User: The target is a MerR family transcriptional regulator from Actinomycetes.

Target sequence: MDEQSRGVFAISVAAGMASMQVQNLRVYERKGLLEPDRTAGGTRLYSPADVERLRRIGELLDEGLNLAGVAKVLDLEEQVSQLAEGSPSRAVNPRPGPGASRIQPR

Starting minibinder: MKTYWFLLIEKDSGMLIPSEPTEISEEEMNKTVRFYEINNILVIAFESEEEFLRAKEEYERRLQ

Modelled complex:
């Protein structure tokens, strides 16, 4: 198993590492931006990769995107990475989502 | 800096999103509330745990 994908951090620890309010990690999950591991008892565990994704979410929110816009940017960033890996063509440079919030909880 | 309790309800499902007491400035609390509102989450901020729990219990009762 990839160590970067293994859930190791409790929600309060991951939120602290990303400088975010704890409940917002649950919001991001409900909106499909993040899928942390769960213990047998159902407790969320966050991986190092999850923390890096949380930090990226925070950066995009600080730029004024709402969560729908963040989701689209993250998806497009993944597509760009896939294209750069196997293709000489340039990645698409998408616009941020419409009506992004100027104020983001962290 | 104050401690706030947020009652968070996902509008699409009516489900509560669990929250913890959050210590932030009033300015940041206002930003937090507006952020939830634009992302289709109903939010009510409380400065009292007792008032938060009453509101939460009333909402849960209405779901029955």
């Amino acid at each position: 198993m990839d160590e970067q994908s293994r859930g190791v951090f409790a929600i309060s620890v991951a939120a602290g590492m990303a400088s975010m309010q704890v409940q917002n990690l649950r919001v991001y999950e409900r909106k499909g931006l993040l899928e942390p591991d769960r213990t047998a008892g159902g407790t969320r565990l966050y991986s190092p990769a999850d923390v890096e994704r949380l930090r990226r979410i925070g950066e995009l929110l600080d730029e004024g995107l709402n969560l729908a816009g963040v989701a689209k940017v993250l998806d497009l960033e993944e597509q760009v990475s896939q294209l750069a890996e196997g293709s000489p063509s340039r990645a698409v440079n998408p616009r941020p989502g419409p009506g992004a919030s100027r104020i983001q909880p962290r | 800096m104050k401690t706030y309790w947020f009652l968070l309800i996902e509008k699409d499902s009516g489900m509560l999103i669990p929250s913890e007491p959050t210590e932030i400035s009033e300015e940041e609390m206002n930003k937090t509330v507006r952020f939830y509102e634009i992302n289709n989450i109903l939010v009510i901020a409380f400065e009292s745990e007792e008032e938060f729990l009453r509101a939460k219990e009333e909402y849960e009762r209405r779901l029955q």

All structures and outcomes here come from computed predictions of the interface, not from measurements. What does E20V+T32V do to the binder?

Advisor: Predicted binding is far weaker, and the variant has no reliable placement on the target. In the starting binder, loop residue E20 forms a salt bridge with target R26 and rests against target V22, while T32, in the first helix, hydrogen-bonds to target Q21. Valine can make neither polar interaction, so either loss could matter.

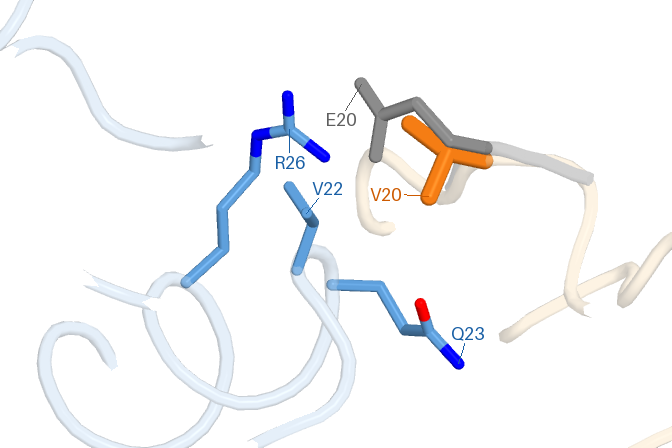
E20V overlaid on the earlier pose near target V22, Q23 and R26, with the old side chain gray, the new one orange and target residues blue. Throughout, dashed lines are the polar contacts of just the one model drawn; only those that persist from model to model count as bonds in the text.

User: What about F35E, in the first helix?

Advisor: This variant is predicted to bind far more weakly. F35 lies against target L61 and L67, and a charged glutamate probably suits that hydrophobic patch poorly.

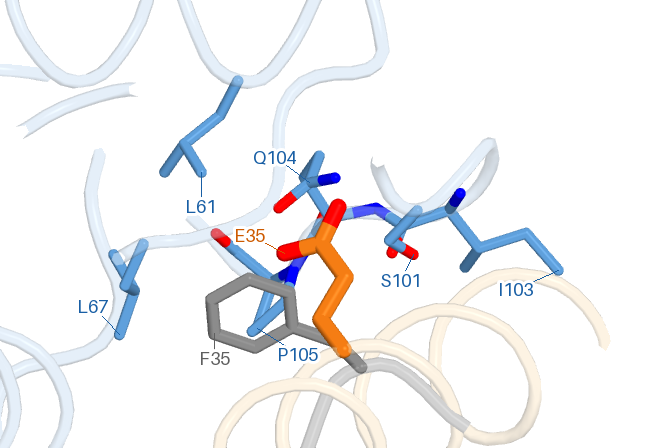
F35E overlaid on the earlier pose, with target residues including L61 and L67.

User: And T22Y, on the second strand?

Advisor: Predicted binding is much weaker than for the start. Binder T22 sits against target Q21, where a bulky ring may not fit, though the variant's structure is too uncertain to confirm that.

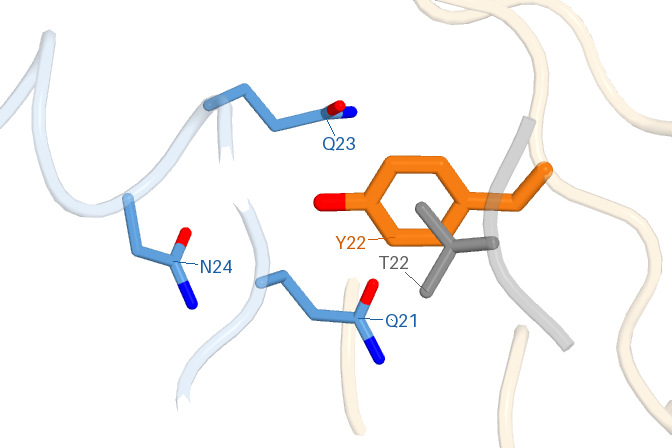
T22Y with target Q21, Q23 and N24.

User: How does T22L+T32E fare?

Advisor: It is predicted to bind much more weakly. Both threonines contact target Q21. A larger hydrophobic group or a new charge might disturb that polar site, but their effects cannot be separated.

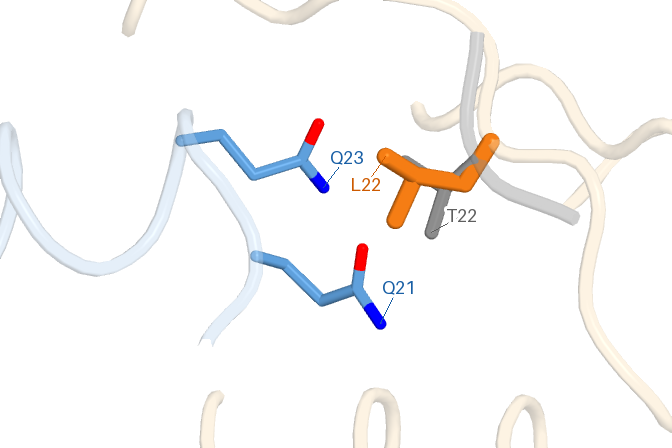
T22L with target Q21 and Q23.

User: What happens with T32Q alone?

Advisor: Predicted binding is stronger, making this the best design so far. Where T32 hydrogen-bonds to target Q21, Q32 bonds to target N24 instead. Glutamine is longer but still neutral and polar, which plausibly lets it reach a better-placed partner.

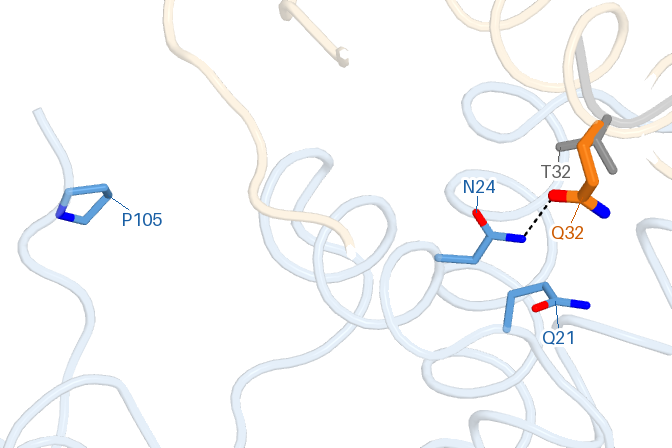
T32Q with target Q21, N24 and P105.

User: Building on T32Q, what does F6Y+E10Y do?

Advisor: The pair makes predicted binding far weaker. On the binder's first strand, F6 only grazes target Q23, but E10 forms salt bridges with target R30 and K31. Losing that charge is the likelier cause, although neither mutation is tested alone.

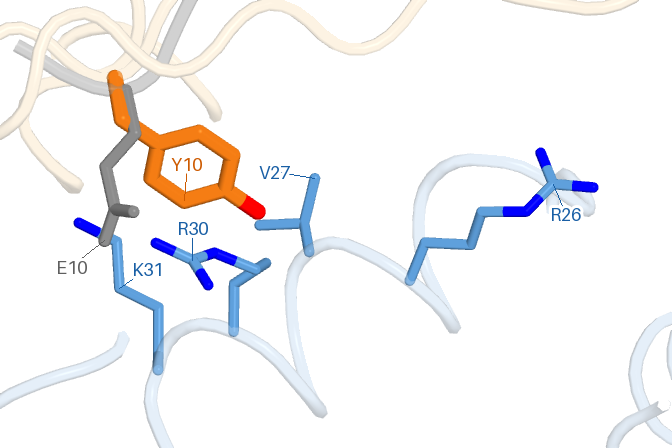
E10Y overlaid on the earlier pose, with target R26, V27, R30 and K31.

User: And E10D+A45V?

Advisor: This variant is predicted to bind more tightly, and both mutations carry forward. The shorter D10 keeps the salt bridges to target R30 and K31 and also nestles against R30. Position 45, on the third strand, has no consistent target contact before or after.

Elsewhere, binder D12 gains a salt bridge to target K31 and F35 reaches target V27, while I17 loses contact with target R30. A shorter acid may seat the binder better, but V45 could contribute indirectly.

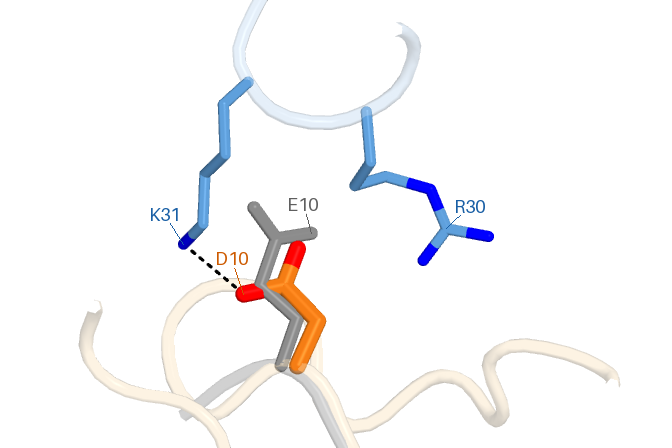
E10D with target R30 and K31.

User: What does S19Y do on that background?

Advisor: Predicted binding becomes far weaker, with no dependable bound structure. The small loop residue S19 sits against target Q23, and there may be no room for tyrosine.

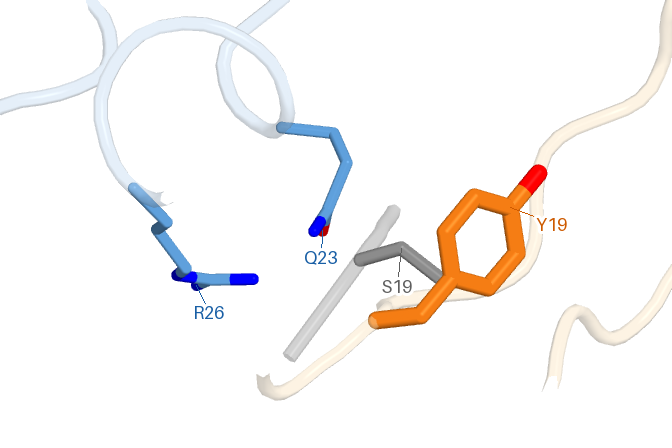
S19Y with target Q23 and R26.

User: How about F6M+Y36T?

Advisor: It is predicted to bind far more weakly. F6 is marginal to the interface, whereas Y36, on the first helix, hydrogen-bonds to target Q23 and N24 and leans on N24. Threonine also has a hydroxyl but probably lacks the reach. An effect of F6M remains possible.

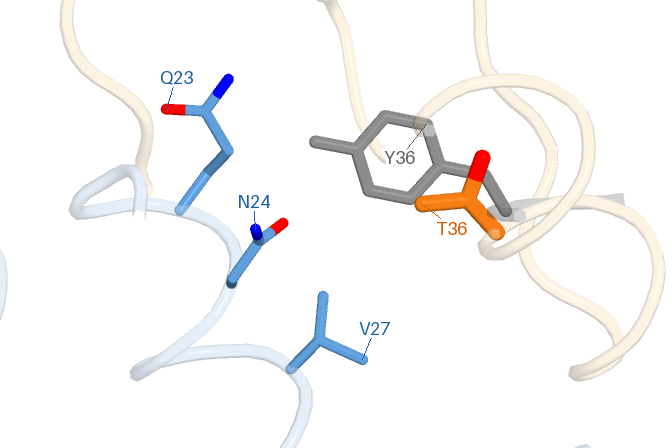
Y36T with target Q23, N24 and V27.

User: And L8Q+Y36N?

Advisor: Predicted binding is again much weaker. L8, on the first strand, presses against target Q23, and glutamine makes that position polar. Asparagine at 36 is, like threonine, far shorter than tyrosine. Both Y36 variants suggest that the ring matters, though neither isolates it.

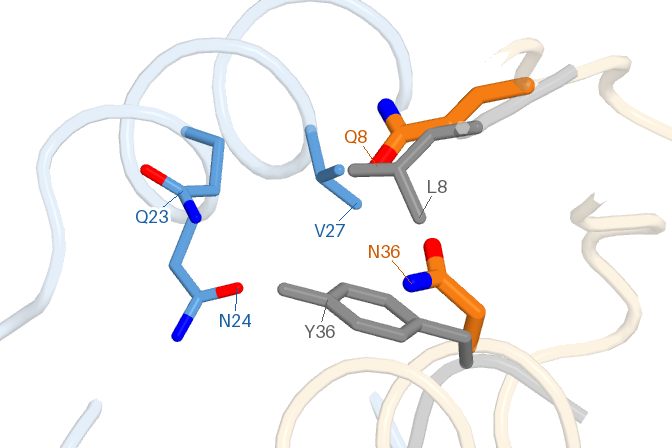
Y36N and L8Q with target Q23, N24 and V27.

User: What is the result of I17Y+N39I?

Advisor: The variant is predicted to bind much more weakly. Loop residue I17 lies against target R26 and V27. N39, in the first helix, touches target L67, hydrogen-bonds to its backbone, and bonds through its own backbone to target K31. Isoleucine cannot supply the side-chain hydrogen bond, and tyrosine may crowd the loop.

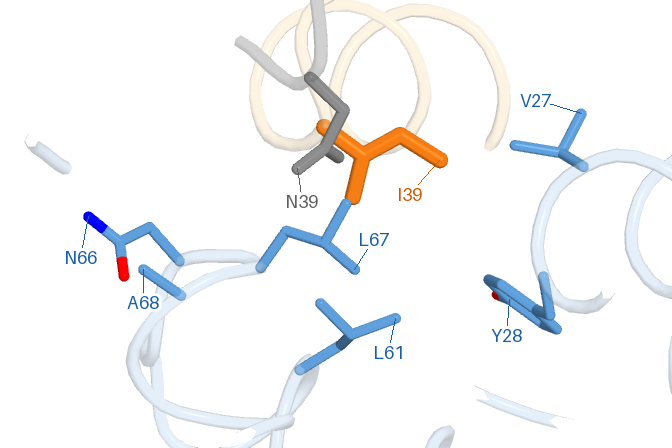
N39I with target V27, Y28, L61, N66, L67 and A68.

User: What about P18V+I38A?

Advisor: Predicted binding is stronger, so this becomes the best design so far. In the loop, V18 keeps proline's backbone hydrogen bond and packing with target R26. In the helix, A38 only brushes target N66, which I38 rests against. Binder I17 regains target R30, while T22 loses its packing with target Q21 and a hydrogen bond to target Q23. These contacts do not clearly explain the gain, and neither mutation can take sole credit.

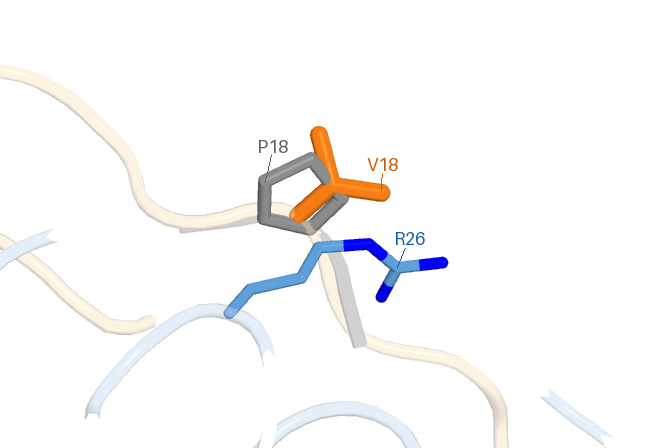
P18V with target R26.

User: From there, what does N40T do?

Advisor: Predicted binding is about the same, so the mutation is not kept. Loop residue N40 hardly reaches target K31, while T40 hydrogen-bonds to it. The new bond may do little more than replace interactions with water.

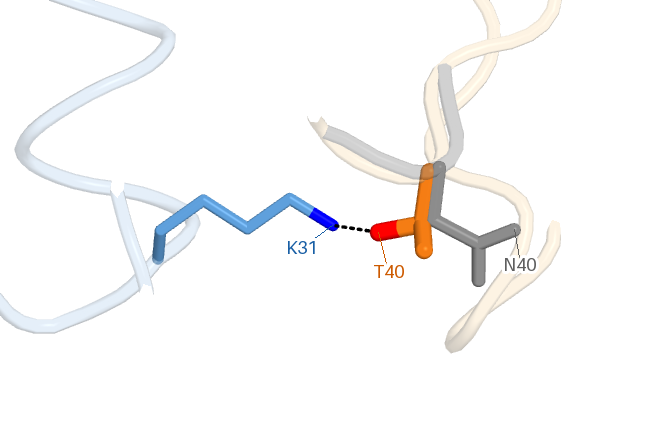
N40T with target K31.

User: How does L8I+I17Y compare?

Advisor: It is predicted to bind far more weakly than the best design so far. Isoleucine changes the branching where L8 meets target Q23, and tyrosine adds bulk where I17 fits against target R26, V27 and R30. Both variants containing I17Y fare poorly, which suggests crowding, but each carries another mutation.

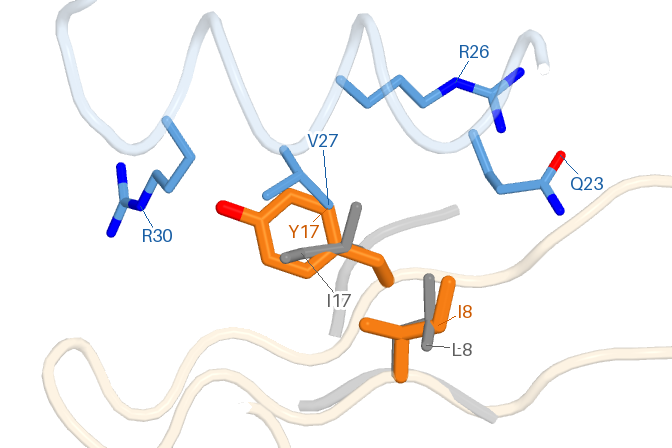
I17Y and L8I with target Q23, R26, V27 and R30.

User: And D12N+T22E?

Advisor: Much weaker binding is predicted. Asparagine removes the charge that pairs loop residue D12 with target K31. Binder T22 now only skims target Q21 and Q23, yet every variant with a larger residue there fares poorly, so either mutation could be responsible.

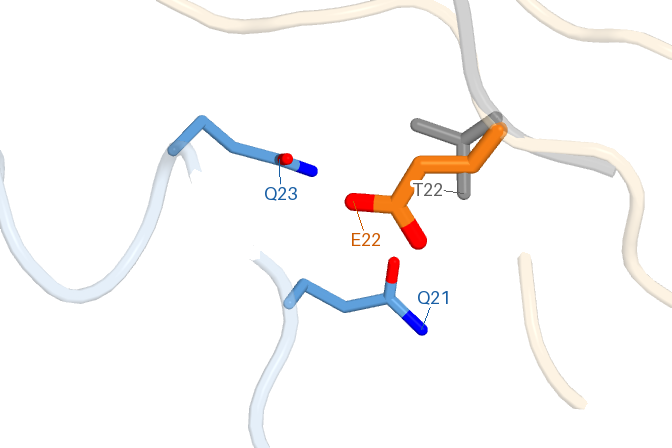
T22E overlaid on the earlier pose, with target Q21 and Q23.

User: What does D10S do?

Advisor: On its own, it makes predicted binding far weaker. Serine cannot replace the salt bridges from D10 to target R30 and K31. Together with the glutamate and tyrosine results, this suggests that the position needs a negative charge.

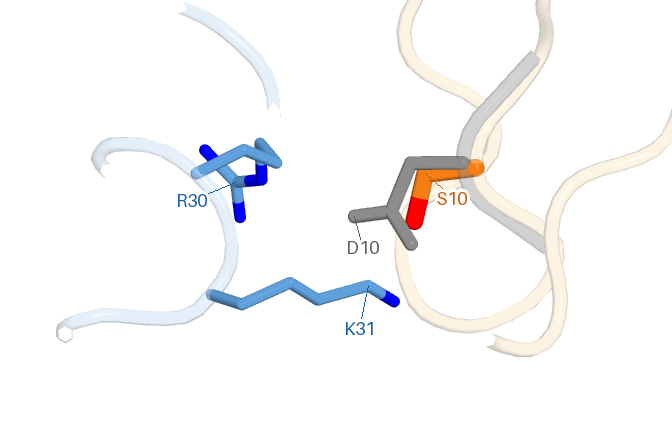
D10S overlaid on the earlier pose, with target R30 and K31.

User: Which design is best overall?

Advisor: The one carrying E10D+P18V+T32Q+I38A+A45V. It is predicted to bind far more tightly than the start, and its interface is modelled with confidence.

Final sequence: MKTYWFLLIDKDSGMLIVSEPTEISEEEMNKQVRFYEANNILVIVFESEEEFLRAKEEYERRLQ

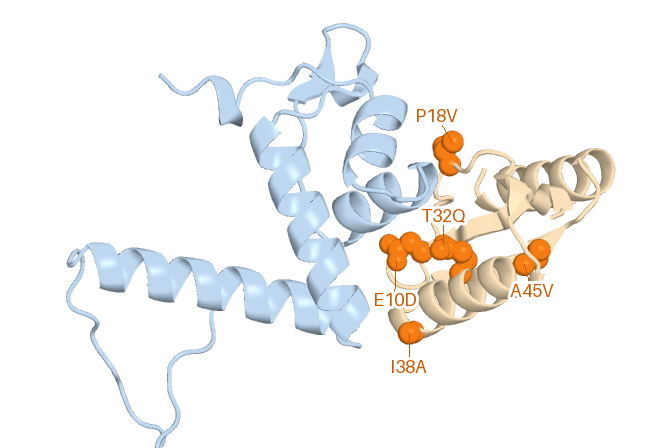
The whole final complex, with the target pale blue, the binder pale orange and side chains that differ from the start as orange spheres.

User: What does this target want from a binder?

Advisor: The predictions favor acids facing its basic residues: binder D10 at target R30 and K31, D12 at target K31, and E20 at target R26. They also favor hydrophobic packing, with binder F35 against target V27, L61 and L67, I17 and I41 around target V27, and L8 against target Q23.

Hydrogen bonds appear to need the right reach: binder Q32 to target N24, Y36 to target Q23 and N24, and N39 to the backbone of target L67. The backbone of binder V18 holds target R26.

Single mutations argue against removing the charge at binder position 10, putting an acid at 35, or placing a bulky ring at 19 or 22. Paired mutations suggest, less firmly, that it is best to avoid shortening Y36, enlarging I17, or making E20 or N39 hydrophobic.